Fitting a minibinder to a Xanthomonas tetratricopeptide repeat protein

A tryptophan projects from a strand of the target, a tetratricopeptide repeat protein from Xanthomonas, beside a row of helices rich in charged side chains. A 66-residue minibinder lays two helices across this site.

Target sequence: MPKELREIRRHVEKRDYQIALDMCDDILSSDPFNDEVLREKSSALVGLGDLKKATQILSDLSDRTNEPADYFDLAGVHIRSSNYPGAISALDALMEVSEREECDYYVSSALFLRAFALIEIGDVGRARSDVVRIPDGMRFWVPGRGLVDVESLRSRSDKRPSFKPS

Starting binder: MKRKEKLAKELARALRSFSLRLLRAFEEYEEDNGEDGSIDDFADYAGDYFKFEFEQLIKLARKIEE

The structures are computed, as is every verdict on whether binding rises, falls or holds; nothing is measured. Each trial mutates the parent, the best binder so far.

Trial 1. Gain, loss or no change from E27D?

Result: No change is predicted. On the binder's first helix, the shorter aspartate keeps glutamate's salt bridge to target Arg15 and hydrogen bond to target Tyr17, so either acid appears to suit. The parent stays.

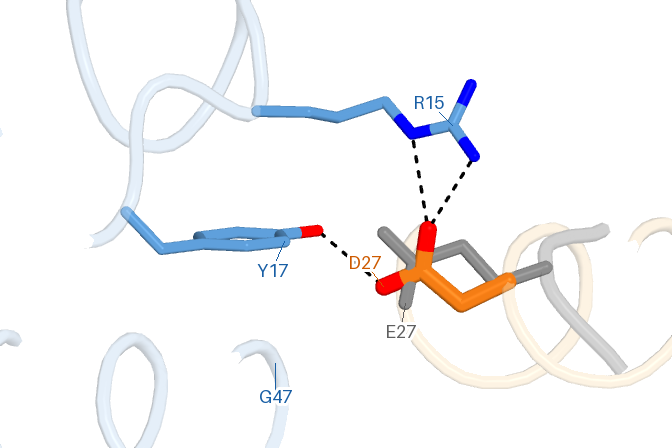
E27D beside target Arg15 and Tyr17, with the old side chain gray, the new one orange and target residues blue. Only one of the repeated predictions is pictured each time, with dashes for its possible hydrogen bonds; the text counts only contacts that most of the models share.

Trial 2. Does the E27K variant bind more tightly than the parent?

Result: No, about as tightly in the model. Lysine still lies against target Arg15 but loses the salt bridge and the hydrogen bond to target Tyr17. Since even charge reversal is tolerated, those bonds probably contribute little. The parent stays.

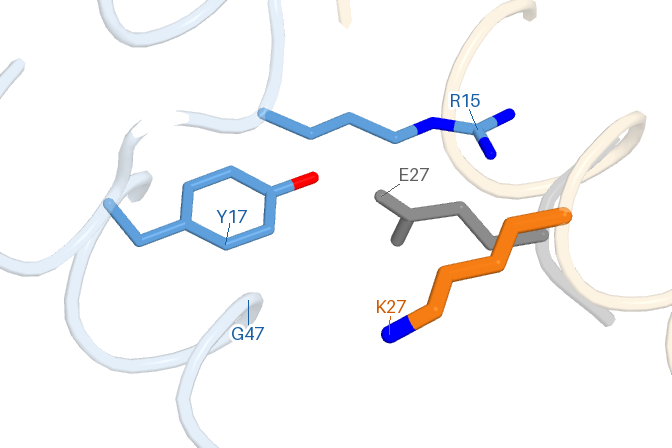
E27K with target Arg15, Tyr17 and Gly47.

Trial 3. In which direction does R21N move binding?

Result: Neither way, by the prediction. The first-helix arginine rests on target Phe72, which the shorter asparagine only grazes. That packing seems dispensable in this parent, which is retained.

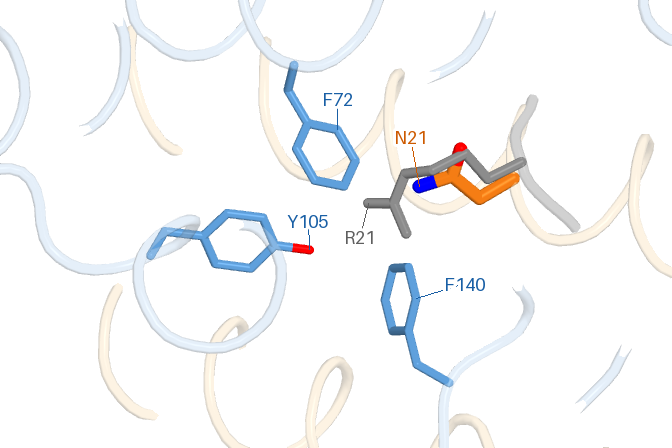
R21N near target Phe72, Tyr105 and Phe140.

Trial 4. Do R13K, A25L and E30G make the binder less effective?

Result: Yes, predicted binding is much poorer. Binder Arg13 pairs with target Glu67 and Asp70, whereas lysine keeps only the Glu67 salt bridge. Leucine, like alanine, touches target Trp141, and glycine gives up a salt bridge to target Arg15. Lost charge pairing or crowding at the tryptophan could be responsible. All three are dropped.

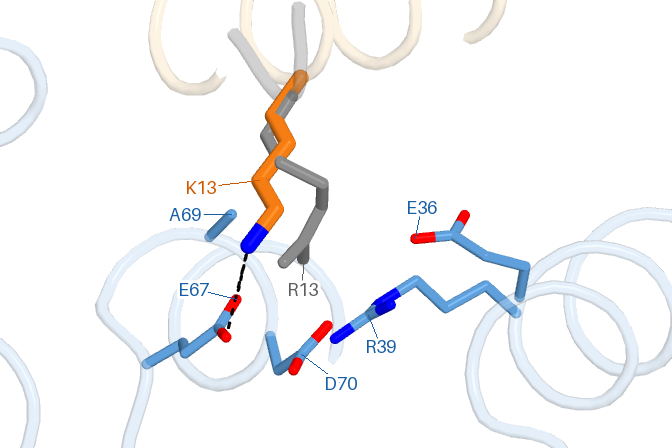
R13K among target Arg39, Glu67, Ala69 and Asp70.

Trial 5. Would K6N, E53I and Q56D strengthen the binder's grip?

Result: No, the modelled grip weakens greatly. Asparagine loses lysine's hydrogen bond to the backbone of target Glu101. On the second helix, isoleucine cannot keep glutamate's hydrogen bond to target Tyr105, and binder Leu57 also leaves that ring. Aspartate stays on Tyr105 and adds a bond to target Ser109, apparently without compensating. The set is discarded.

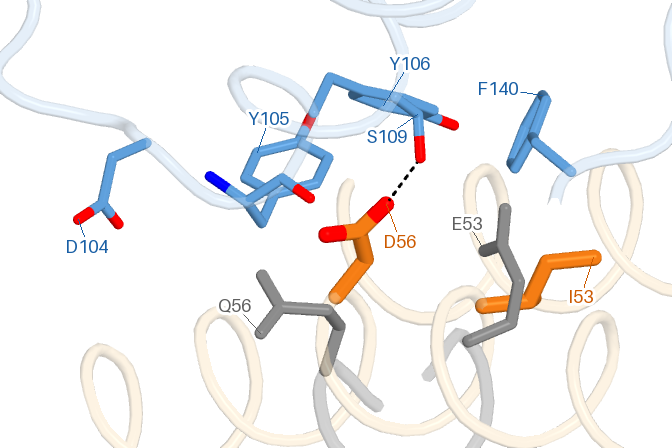
Q56D and E53I near target Tyr105, Ser109 and Phe140.

Trial 6. Does Y45W weaken the interaction?

Result: Yes, it weakens the predicted interaction. The second-helix tyrosine nestles against target Trp141 and Leu147, while tryptophan meets only target Gly146. The larger ring probably fits this niche poorly, so tyrosine stays.

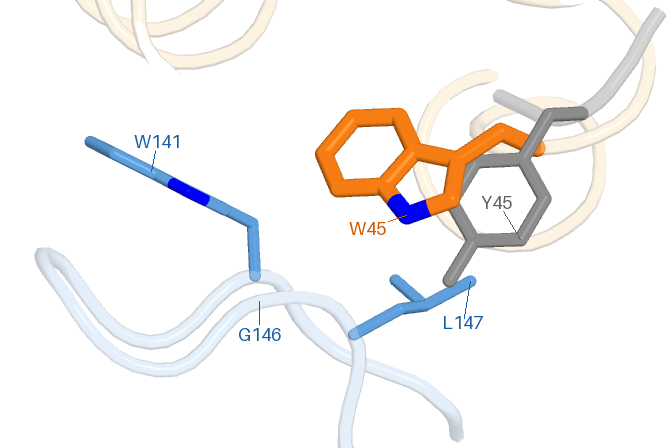
Y45W with target Trp141, Gly146 and Leu147.

Trial 7. Gain, loss or no change from A14T, R21V and E27D?

Result: A large predicted loss. Threonine trades alanine's contact with target Tyr105 for packing and a hydrogen bond with target Tyr106, and binder Glu53 and Leu57 lose Tyr105 too. Valine still meets target Phe72, and aspartate keeps its polar partners. E27D is neutral alone, so suspicion falls on the other two. None is kept.

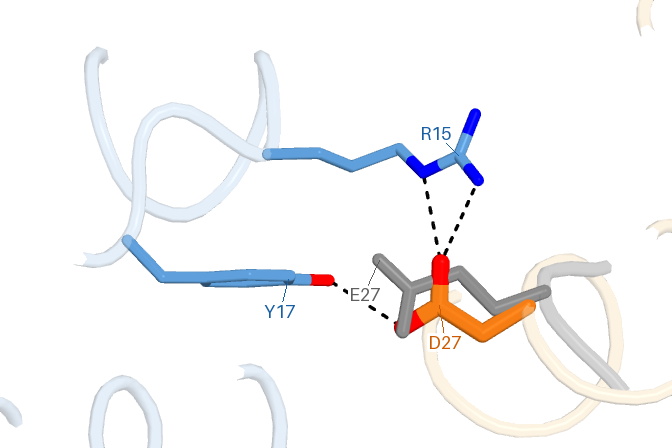
E27D facing target Arg15 and Tyr17.

Trial 8. Does the variant with K6G, E30M and Q56V bind more tightly?

Result: No, far less tightly in the model. Glycine forfeits the backbone bond to target Glu101, and methionine the salt bridge to target Arg15. Valine stays on target Tyr105, but binder Ala14 slips off it. Glycine and valine also favor helices less than the residues they replace, which may add to the cost. The parent stays.

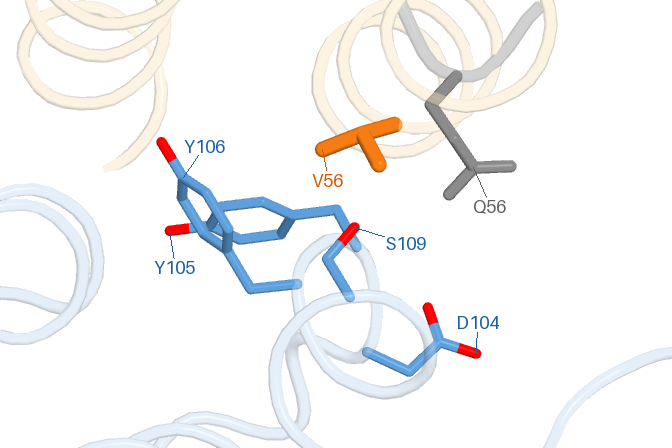
Q56V near target Asp104, Tyr105, Tyr106 and Ser109.

Trial 9. In which direction do A25I, Y45W and Q56V move binding?

Result: Sharply downward, by the prediction. Both enlarged side chains touch target Trp141, but position 45 loses target Leu147. Valine keeps its contact with target Tyr105, while binder Ala14 and Glu53 lose theirs. Y45W is unfavorable alone, and more bulk at position 25 may compound it. All are dropped.

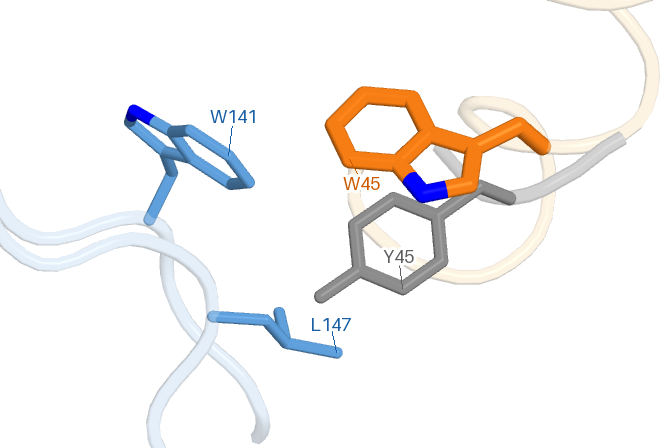
Y45W beside target Trp141 and Leu147.

Trial 10. Does Y49G make the binder less effective?

Result: No, it is predicted to be more effective. The second-helix tyrosine lies on target Phe140 and Trp141, which glycine only brushes. However, binder Phe50 now reaches Trp141, and binder Arg21 gains contact with Phe140 and a hydrogen bond to the Trp141 backbone. Removing the ring plausibly lets the binder settle closer to the strand. This variant becomes the parent.

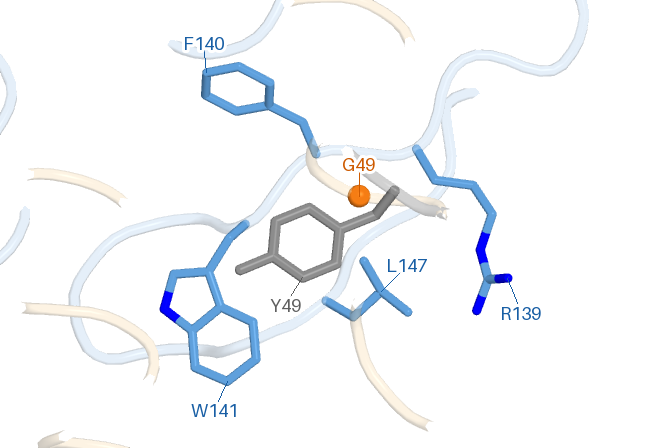
Y49G against target Arg139, Phe140, Trp141 and Leu147.

Trial 11. Would R16H, R24H and F26L strengthen the grip?

Result: No, the modelled grip weakens. Binder His16 replaces salt bridges to target Glu13 and Glu40 with a hydrogen bond to Glu40. Binder His24 keeps contact with target Ser43 and Val46 but loses arginine's bond to target Tyr17. Position 26 only skims target Arg15 either way. Histidine's shorter reach may matter, but no single mutation is isolated. The parent stays.

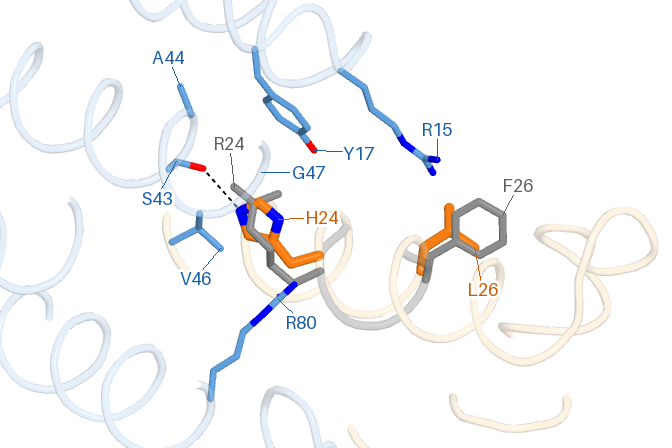
R24H and F26L near target Arg15, Tyr17, Ser43 and Val46.

Trial 12. Does L23I weaken the interaction?

Result: No, the computed interaction is essentially unaffected. Isoleucine keeps leucine's packing on target Arg15 and adds target Glu13. Either hydrophobic shape seems to serve on this stretch of the first helix, and leucine is retained.

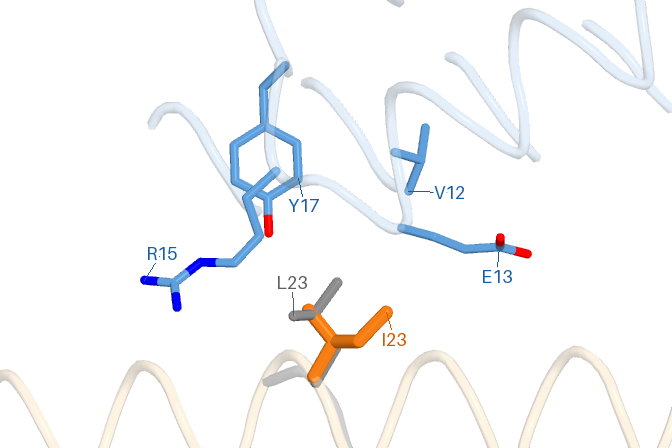
L23I among target Val12, Glu13, Arg15 and Tyr17.

Trial 13. Gain, loss or no change from L23I, R24H and E53P?

Result: A predicted loss. Isoleucine shifts from target Arg15 to Glu13, and histidine still contacts target Tyr17, Ser43 and Val46. Proline touches target Phe140 as glutamate does, but binder Arg21 loses its hold on Phe140 and the Trp141 backbone. Proline lacks the backbone hydrogen a helix needs and may distort the second helix. The set is dropped.

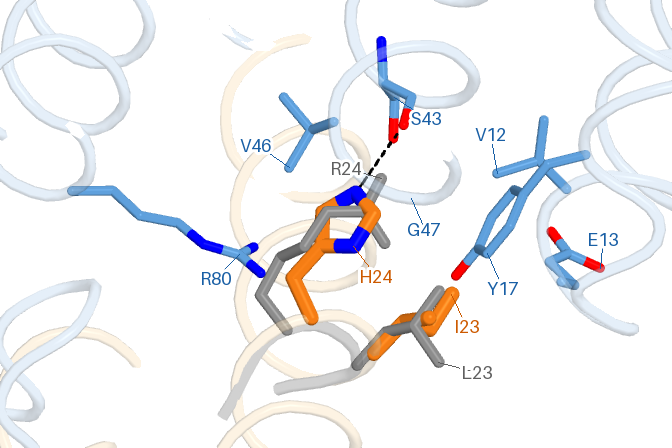
R24H and L23I with target Glu13, Tyr17, Ser43 and Val46.

Trial 14. Does the variant with L23I, F26L and E53P bind more tightly?

Result: No, less tightly in the model. Isoleucine again moves to target Glu13, position 26 remains marginal, and proline stays on target Phe140. Binder Arg21 loses the same strand contacts, and binder Lys6 its bond to target Glu101. With L23I neutral alone, the recurring proline is the likeliest cause, though unproven. The parent stays.

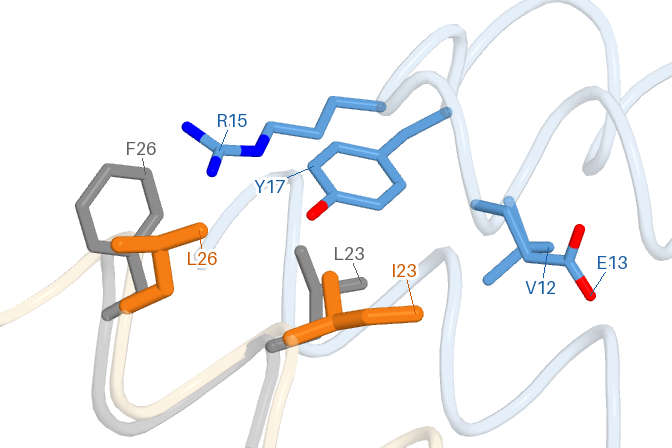
L23I and F26L near target Val12, Glu13, Arg15 and Tyr17.

Trial 15. In which direction do E10H, S17V and F52E move binding?

Result: Upward, with predicted binding improving. Glutamate at position 10 touches only target Cys103; histidine adds target Pro68 and a hydrogen bond to target Glu101, which binder Lys6 now engages in a salt bridge. Removing an acid near Glu101 may ease repulsion. Valine packs on target Phe72, which serine hardly reaches. Binder Glu52 gives up phenylalanine's contact with target Pro135, keeps Met138 and gains a hydrogen bond to Ser108. The credit cannot be divided, and all three enter the new parent.

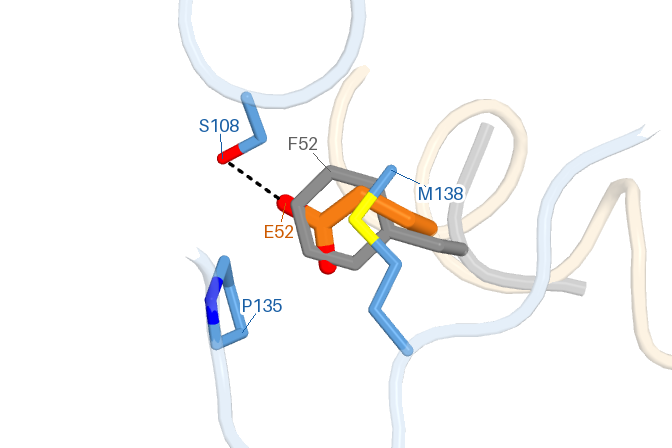
F52E with target Ser108, Pro135 and Met138.

Trial 16. Does R16H make the binder less effective?

Result: No, it is predicted to be equally effective. Arginine pairs with target Glu13 and Glu40 but sits close to the like-charged target Arg9. Histidine hydrogen-bonds to Arg9 and Glu40, perhaps offsetting the lost salt bridges with less repulsion. The parent stays.

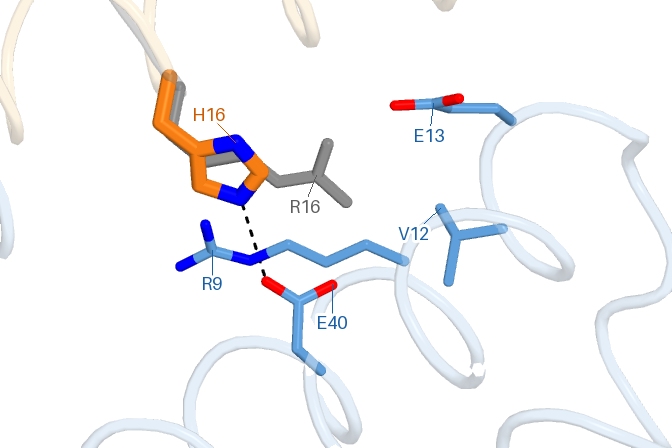
R16H among target Arg9, Glu13 and Glu40.

The best design overall comes from trial 15 and carries E10H, S17V, Y49G and F52E. Its interface is modelled with confidence, and it is predicted to bind better than the starting design.

Final binder: MKRKEKLAKHLARALRVFSLRLLRAFEEYEEDNGEDGSIDDFADYAGDGFKEEFEQLIKLARKIEE

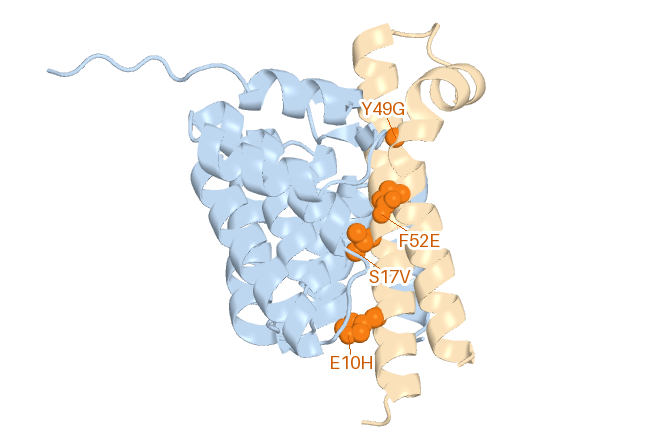
The whole final complex, with the target pale blue, the binder pale orange and side chains that differ from the start as orange spheres.

The predictions favor a close fit around target Trp141. Binder Ala25, Glu28, Phe42, Tyr45, Ala46 and Phe50 surround it, while Gly49 and Arg21 hydrogen-bond to its backbone. Single mutations support glycine over tyrosine at position 49 and tyrosine over tryptophan at 45.

Evidence elsewhere comes mostly from grouped mutations. It favors keeping binder Ala14, Gln56 and Leu57 on target Tyr105, with a small hydrophobic side chain at 17 for target Phe72. The preferred polar partners are binder Lys6 and His10 for target Glu101, Arg13 for target Glu67 and Asp70, Arg24 for target Ser43, Glu30 for target Arg15, and Glu52 for target Ser108. Binder positions 16, 23 and 27 tolerate the substitutions tried singly.

The models argue against extra bulk at binder positions 25 and 45, proline in the second helix, and combinations that pull the binder away from target Tyr105.